User: Which surface does the nanobody cover on this target, a bacterial ferrous iron transporter FeoA-like domain-containing protein?

Target sequence: MLFWPVCVGSSHFRIFNKKEFMIPFATQKLMSLWNLKEKEIAIICGLSENIPDRYRRRLRELGFHVDEKVLCVKRTFAGGPRLYRIGNCVYSLERDIADAIEVRKEIL

Starting nanobody: EVQLVESGGGLVQTGDSLRLSCAASGSSIRFKIMAWFRQAPGKQRELVARVNADGDAKYADFAKVRFTISRDTAKQTVYLQMSSLRPEDTAVYYCAVKKFSTTYWGQGTQVTVSS

The two are predicted to dock like this:
Amino acid sequence: MLFWPVCVGSSHFRIFNKKEFMIPFATQKLMSLWNLKEKEIAIICGLSENIPDRYRRRLRELGFHVDEKVLCVKRTFAGGPRLYRIGNCVYSLERDIADAIEVRKEIL
Amino acid sequence: EVQLVESGGGLVQTGDSLRLSCAASGSSIRFKIMAWFRQAPGKQRELVARVNADGDAKYADFAKVRFTISRDTAKQTVYLQMSSLRPEDTAVYYCAVKKFSTTYWGQGTQVTVSS
């Protein structure tokens, strides 16, 4: 049975998936949500351990859960907040917050 | 993805002070753990100090009294204030950031302390 890749995030890391004996076949690029290019889709891996609890709780309420799809809808000029879609909702996230969310992209 | 550039190193004498700076780009340091490491010739790289997002710092025993790590998130910069320098502090000093499970390193800045 193939083992599904496990995302790694400081506060949401699930260490129980040991890569040494469970080798994933999928090729994936780990990156921060902030670095997701406009119109690209990625899968949420987790939130930084150091993000304050109020931000973590709010993000979870908005749907930023592990394995959820996120689309970068628009990147603003000069590093301002960027728009991301989870499900049918679009959210504006500032750099500090989006950079604290780890995502993965499938490399085909 | 993250780029770190250290500066402020140089040749100083025993007892002098230096402030090292580390400029970060390509990623925000606001919610990240930042650290200084050093590597003396022929030795392994060792942790000097680390600071979390809240400003809480921890130090190696040799640095606890003489060194101070700090951060300025608005300038995307981390500092290491070193005082009462000794020849055994001679090393290349590296800035590091932990982003998720990955550590990113700067190129290092040489600090040389002469007698």
């Amino acid at each position: 049975m193939l083992f599904w890749p496990v995302c790694v995030g400081s506060s949401h890391f699930r260490i129980f998936n040991k890569k040494e004996f469970m080798i994933p076949f999928a090729t994936q690029k780990l990156m921060s949500l902030w670095n997701l290019k406009e119109k690209e889709i990625a899968i949420i891996c987790g939130l930084s351990e150091n993000i304050p609890d109020r931000y973590r709780r709010r993000l979870r309420e908005l749907g930023f859960h592990v394995d959820e799809k996120v689309l970068c809808v628009k990147r603003t000029f000069a590093g301002g907040p960027r728009l991301y879609r989870i499900g049918n909702c679009v959210y504006s996230l500032e750099r500090d917050i989006a950079d604290a969310i780890e995502v993965r992209k499938e490399i085909l | 993805e993250v780029q770190l550039v250290e500066s402020g190193g140089g040749l100083v004498q025993t007892g002098d002070s230096l402030r090292l700076s580390c400029a970060a780009s390509g990623s925000s340091i606001r919610f990240k753990i930042m650290a200084w490491f050093r590597q003396a010739p022929g030795k392994q790289r060792e942790l000097v100090a680390r600071v979390n997002a809240d400003g809480d710092a921890k130090y190696a025993d040799f640095a606890k009294v003489r060194f101070t790590i700090s951060r300025d998130t608005a300038k995307q910069t981390v500092y290491l204030q070193m005082s009462s320098l000794r020849p055994e502090d001679t090393a290349v000093y590296y800035c590091a950031v932990k982003k998720f499970s990955t550590t990113y390193w700067g190129q290092g800045t040489q600090v040389t302390v002469s007698s």

Expert: The target surface in question includes a loop around Trp4, another spanning Ser48 to Pro52, helical residues Tyr55 and Arg95 to Ala100, and neighboring strands. All structures and outcomes here are computed predictions, untested by experiment. Numbering runs sequentially along each chain, not by an antibody scheme. Each step is compared with the parent sequence, the best design so far.

User: What about asparagine in place of Ser28 and proline in place of Ile33, in the binder's CDR1?

Expert: The starting nanobody has no reliable placement, so its contacts are unknown. This variant is predicted to bind worse. It cannot be placed either, leaving the cause open.

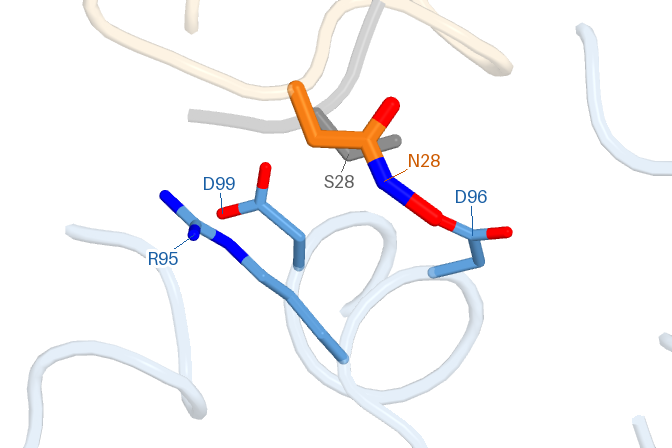
Asparagine (orange) in place of binder Ser28 (gray), with target Arg95, Asp96 and Asp99 (blue). Here and below, any dashes link polar atoms that lie close in one sampled model; only those that persist from model to model count as bonds in the text.

User: And threonine in place of Ile33, with tyrosine in place of Phe100 in CDR3?

Expert: The calculation disfavors the pair. Both changes add hydroxyls, but no dependable structure shows where they point.

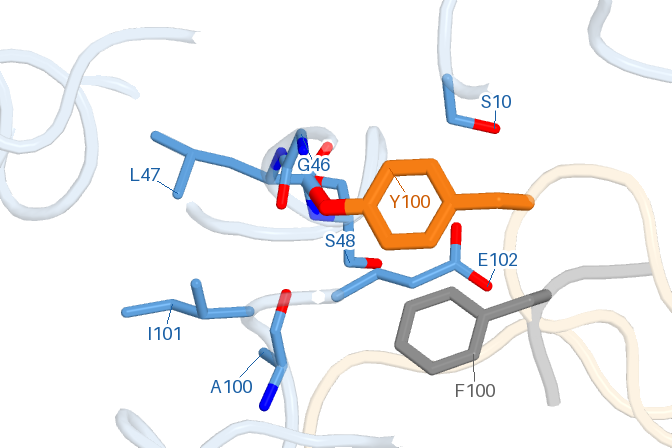
Tyrosine replacing binder Phe100, with target Ser48, Ala100 and Glu102.

User: What about leucine in place of Lys99 and tryptophan in place of Phe100?

Expert: This is expected to be a weaker binder. CDR3 becomes greasier without settling on a site.

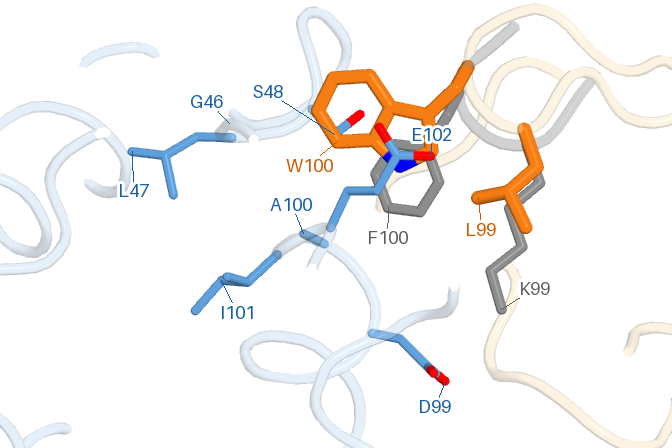
New binder Leu99 and Trp100, with target Ser48, Asp99 and Glu102.

User: Aspartate in place of Phe100, and phenylalanine in place of Ser101?

Expert: These changes are predicted to be deleterious. They shift the aromatic ring along CDR3 and add a negative charge, but docking remains too uncertain to say which matters.

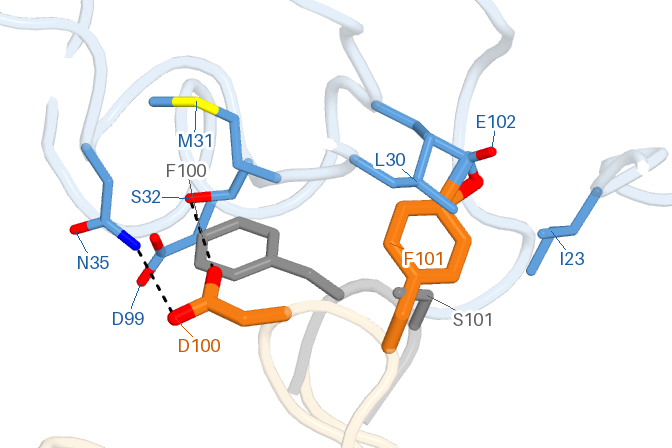
New binder Asp100 and Phe101, parent overlaid, with target Ser32, Asp99 and Glu102.

User: How about asparagine in place of Arg30 in CDR1, with tryptophan in place of Phe100?

Expert: The variant is predicted to bind worse, with no trustworthy contacts to explain why. The starting nanobody remains the parent sequence.

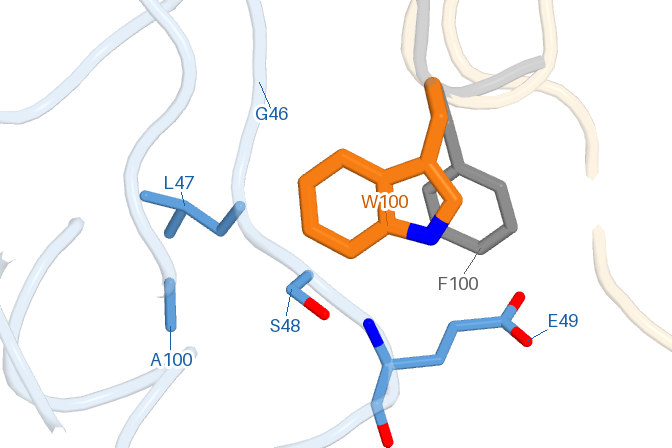
Tryptophan replacing binder Phe100, parent overlaid, with target Leu47, Ser48 and Ala100.

User: And methionine in place of Lys32 in CDR1, with threonine in place of Asn52 in CDR2?

Expert: This step is favored by the calculation and becomes the parent sequence. The nanobody now takes a defined position, with Met32 grazing target Ser48, Asn50, Asp99 and Ala100, while Thr52 has no consistent partner. An uncharged side chain at 32 may be easier to bury, though neither change is tested alone.

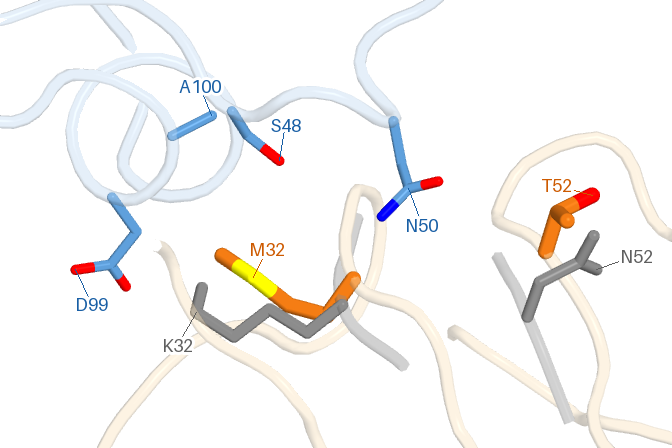
New binder Met32 and Thr52, with target Ser48, Asn50, Asp99 and Ala100.

User: What about phenylalanine in place of that Met32, and lysine in place of Arg30?

Expert: Binder Arg30 hydrogen-bonds to target Tyr55 and forms a salt bridge with Asp96, but lies near the target's similarly charged Arg54. The pair is predicted to stabilize the complex and is carried forward. Binder Lys30 keeps the salt bridge, and Phe32 rests against target Ser48, Asp99 and Ala100. Fuller packing and less repulsion could both contribute.

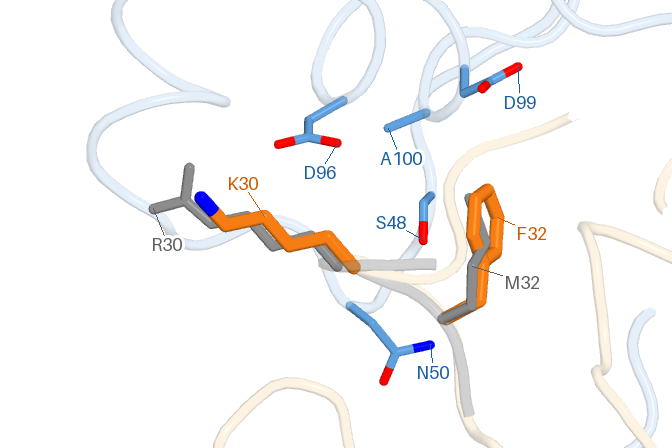
New binder Phe32 and Lys30, parent overlaid, with target Ser48, Asp96, Asp99 and Ala100.

User: Threonine in place of Ser28, and serine in place of Asp56 in CDR2?

Expert: Binder Ser28 hydrogen-bonds to target Asp96 and has a backbone hydrogen bond with Asp99; binder Asp56 has no lasting contact. The variant is expected to be a stronger binder and becomes the parent sequence. Thr28 keeps the backbone bond, adds another hydrogen bond to target Asp99 and leans on Arg95. That may outweigh losing its own Asp96 bond and binder Lys30's salt bridge, although Ser56, still without a partner, could act indirectly.

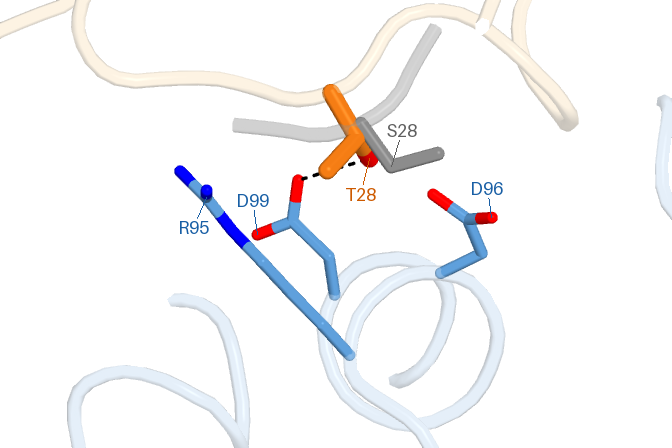
Threonine replacing binder Ser28, with target Arg95, Asp96 and Asp99.

User: What about isoleucine in place of Phe31 and tyrosine in place of Phe32?

Expert: Phe31, in CDR1, nestles among target Ile51, Pro52, Tyr55, Asp96, Ile97 and Ala100, with a backbone hydrogen bond to Ser48. The pair is predicted to bind far worse. No reliable placement survives; perhaps branched isoleucine fits this largely hydrophobic pocket poorly, or tyrosine's hydroxyl lacks room.

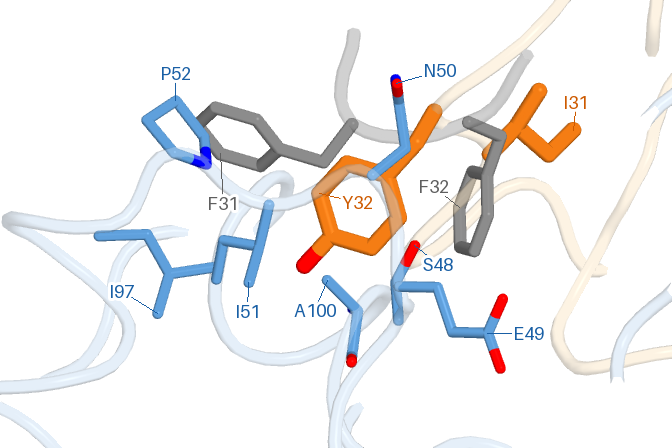
New binder Ile31 and Tyr32 on the parent's pose, with target Ser48, Ile51 and Ile97.

User: Arginine in place of Phe31, with methionine in place of Tyr59?

Expert: Tyr59, in CDR2, only brushes target Leu2. The calculation strongly disfavors this step. The docking becomes uncertain, plausibly because burying a charge in the pocket is costly.

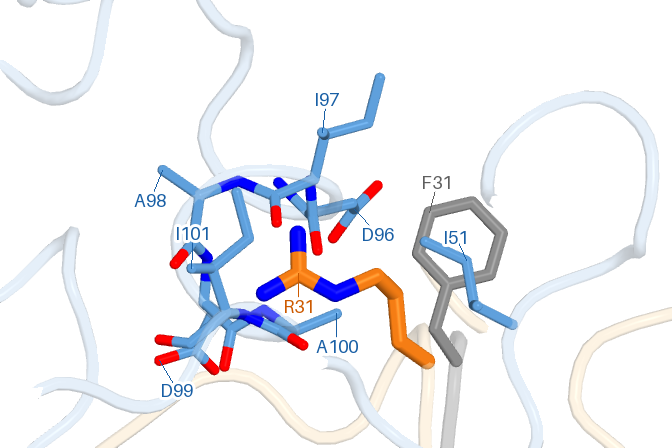
Arginine replacing binder Phe31 on the parent's pose, with target Ile51, Ile97 and Ala100.

User: And arginine in place of Phe31 with asparagine in place of Phe100?

Expert: Binder Phe100 lies across target Ser32, Ser48, Ala100, Ile101 and Glu102. The changes are predicted to destabilize the complex greatly. It loses its defined arrangement, probably because two packing rings give way to polar groups.

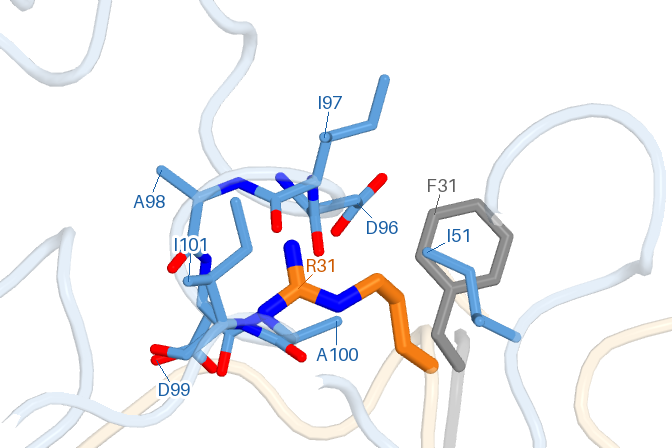
New binder Arg31 on the parent's pose, with target Ile51, Asp96 and Ile97.

User: What of arginine in place of Lys30 and lysine in place of Phe32?

Expert: Lys30 touches target Asp96, while Phe32 covers target Ser48, Asp99 and Ala100. Restoring both starting residues is expected to give a much weaker binder, with no clear placement. Arg30 appears in an earlier docked design, so Lys32 is the likelier cause.

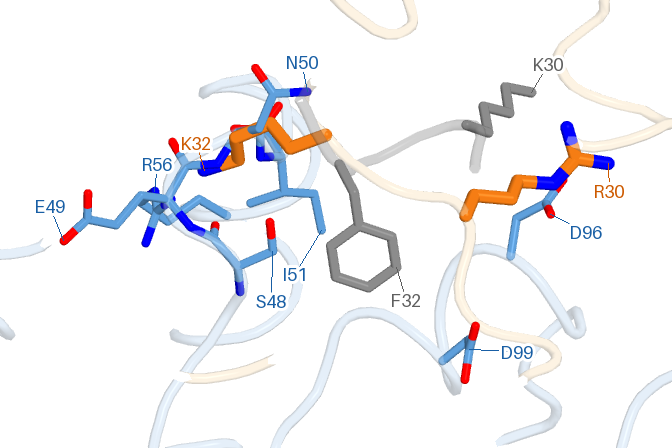
Restored binder Arg30 and Lys32 on the parent's pose, with target Ser48, Asp96 and Asp99.

User: Leucine in place of the pocket residue Phe31, and tryptophan in place of Tyr59?

Expert: This step is predicted to be neutral, so the parent sequence stays. Leu31 retains the backbone bond and contacts target Ile51, Tyr55, Ile97 and Ala100. Binder Trp59 finds no steady partner, and Thr28 loses its packing against target Asp99. The pocket apparently accepts a suitably shaped hydrophobic group without a ring.

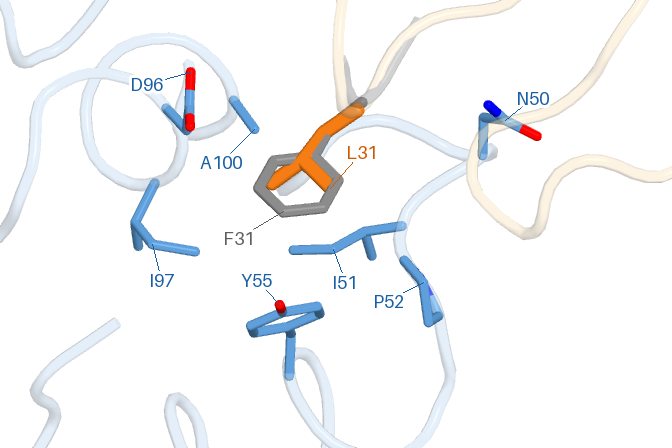
Leucine replacing binder Phe31, with target Ile51, Tyr55, Ile97 and Ala100.

User: How about lysine in place of Phe31 and methionine in place of Phe100?

Expert: Replacing both packed rings this way is predicted to be highly deleterious. The nanobody no longer docks reliably. Lysine may bring an unwelcome charge to the pocket, and flexible methionine may substitute poorly for a flat ring.

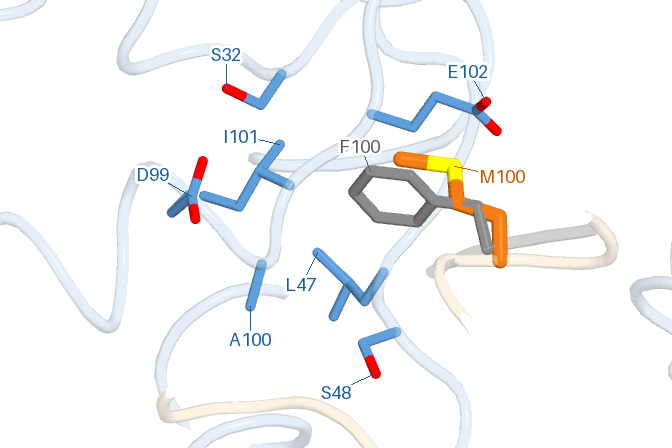
Methionine replacing binder Phe100 on the parent's pose, with target Ser32, Ile101 and Glu102.

User: Arginine in place of Phe32, and glutamine in place of Tyr59?

Expert: Of the two, only Phe32 sits firmly against the target. The variant is predicted to bind much worse, and its position is unresolved. Despite nearby target Asp99, this spot seems to prefer nonpolar packing to positive charge.

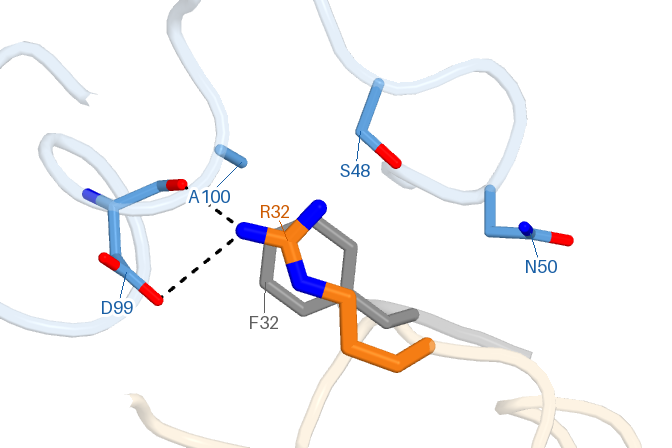
Arginine replacing binder Phe32, with target Ser48, Asn50, Asp99 and Ala100.

User: What about tryptophan in place of Phe31 and serine in place of Ile33?

Expert: Binder Ile33 presses against target Trp4, Pro5 and Asn50. The pair is disfavored by the calculation. Trp31 keeps the pocket contacts except target Ile97, Ser33 merely skims target Asn50, and binder Phe100 loses target Ser32. A poorer pocket fit or the lost loop packing could be responsible.

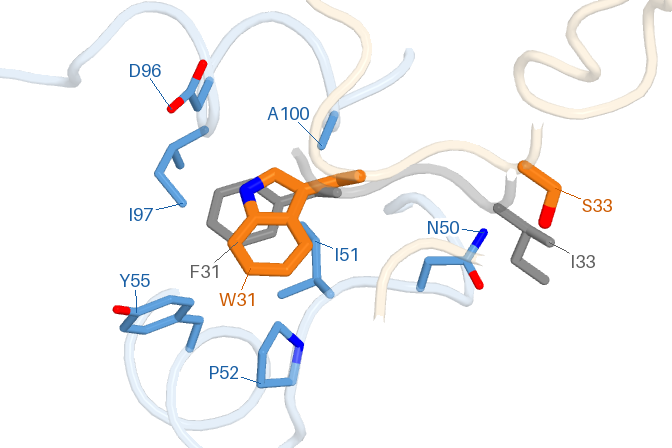
New binder Trp31 and Ser33, with target Asn50, Ile51, Tyr55 and Ile97.

User: Arginine in place of Phe32, with lysine in place of Phe100?

Expert: Both rings meet target Ser48 and Ala100. This is expected to be a far weaker binder. No dependable complex emerges, suggesting that neighboring acidic residues cannot compensate for the lost packing.

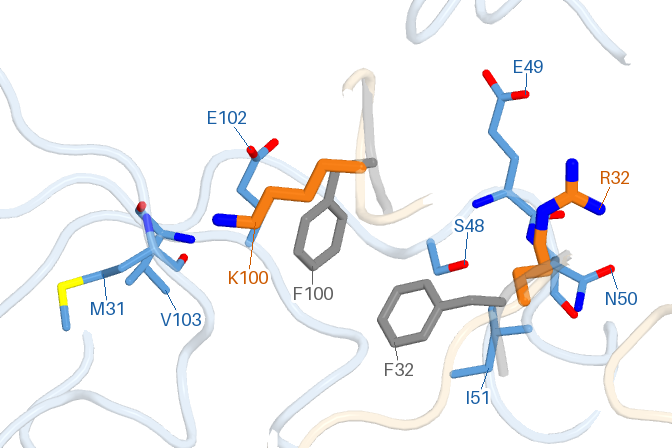
New binder Arg32 and Lys100 on the parent's pose, with target Ser48, Glu49 and Glu102.

User: And glycine in place of Phe100, with arginine in place of Ser101?

Expert: Beside the well-packed Phe100, binder Ser101 just reaches target Cys7. The changes are predicted to destabilize the complex severely, leaving no settled position. Glycine removes the ring and may loosen CDR3, while arginine may crowd the interface.

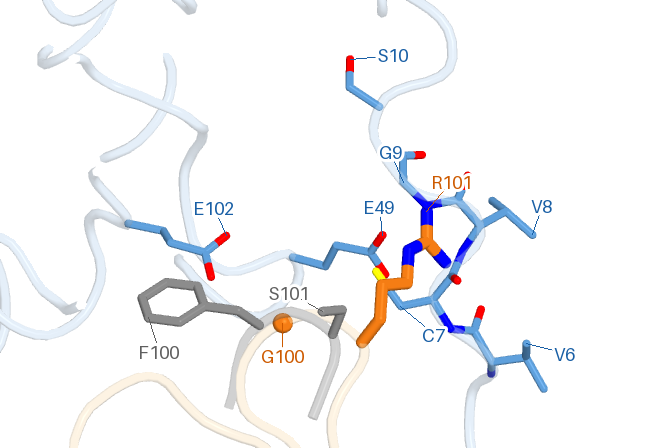
New binder Gly100 and Arg101 on the parent's pose, with target Cys7, Glu49 and Glu102.

User: Which design is best overall?

Expert: The one carrying Thr28, Lys30, Phe32, Thr52 and Ser56. It is predicted to bind far better than the start, with a confidently modelled interface.

Its sequence: EVQLVESGGGLVQTGDSLRLSCAASGSTIKFFIMAWFRQAPGKQRELVARVTADGSAKYADFAKVRFTISRDTAKQTVYLQMSSLRPEDTAVYYCAVKKFSTTYWGQGTQVTVSS

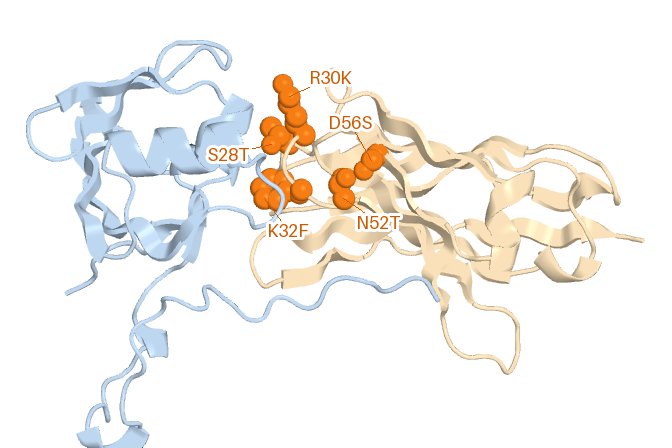
The whole final complex, target pale blue and binder pale orange, with side chains that differ from the start as orange spheres.

User: So what does this target want from a binder?

Expert: The predictions favor a hydrophobic core. That means phenylalanine, or perhaps leucine, at binder position 31 for the pocket lined by target Ile51, Tyr55 and Ile97, and phenylalanines at 32 and 100 against target Ser48 and Ala100. Binder Ile33, framework Phe37 and Leu47, and part of CDR3 enclose target Trp4.

At the acidic edge, polar partners are favored: binder Thr28 hydrogen-bonds to target Asp99, binder Lys99 forms a salt bridge with it, and binder Lys30 rests on target Asp96.

The calculations argue against charge at binder positions 31, 32 and 100, and against shrinking 33 or 100. Because the changes all come in pairs, each single-position preference remains an inference.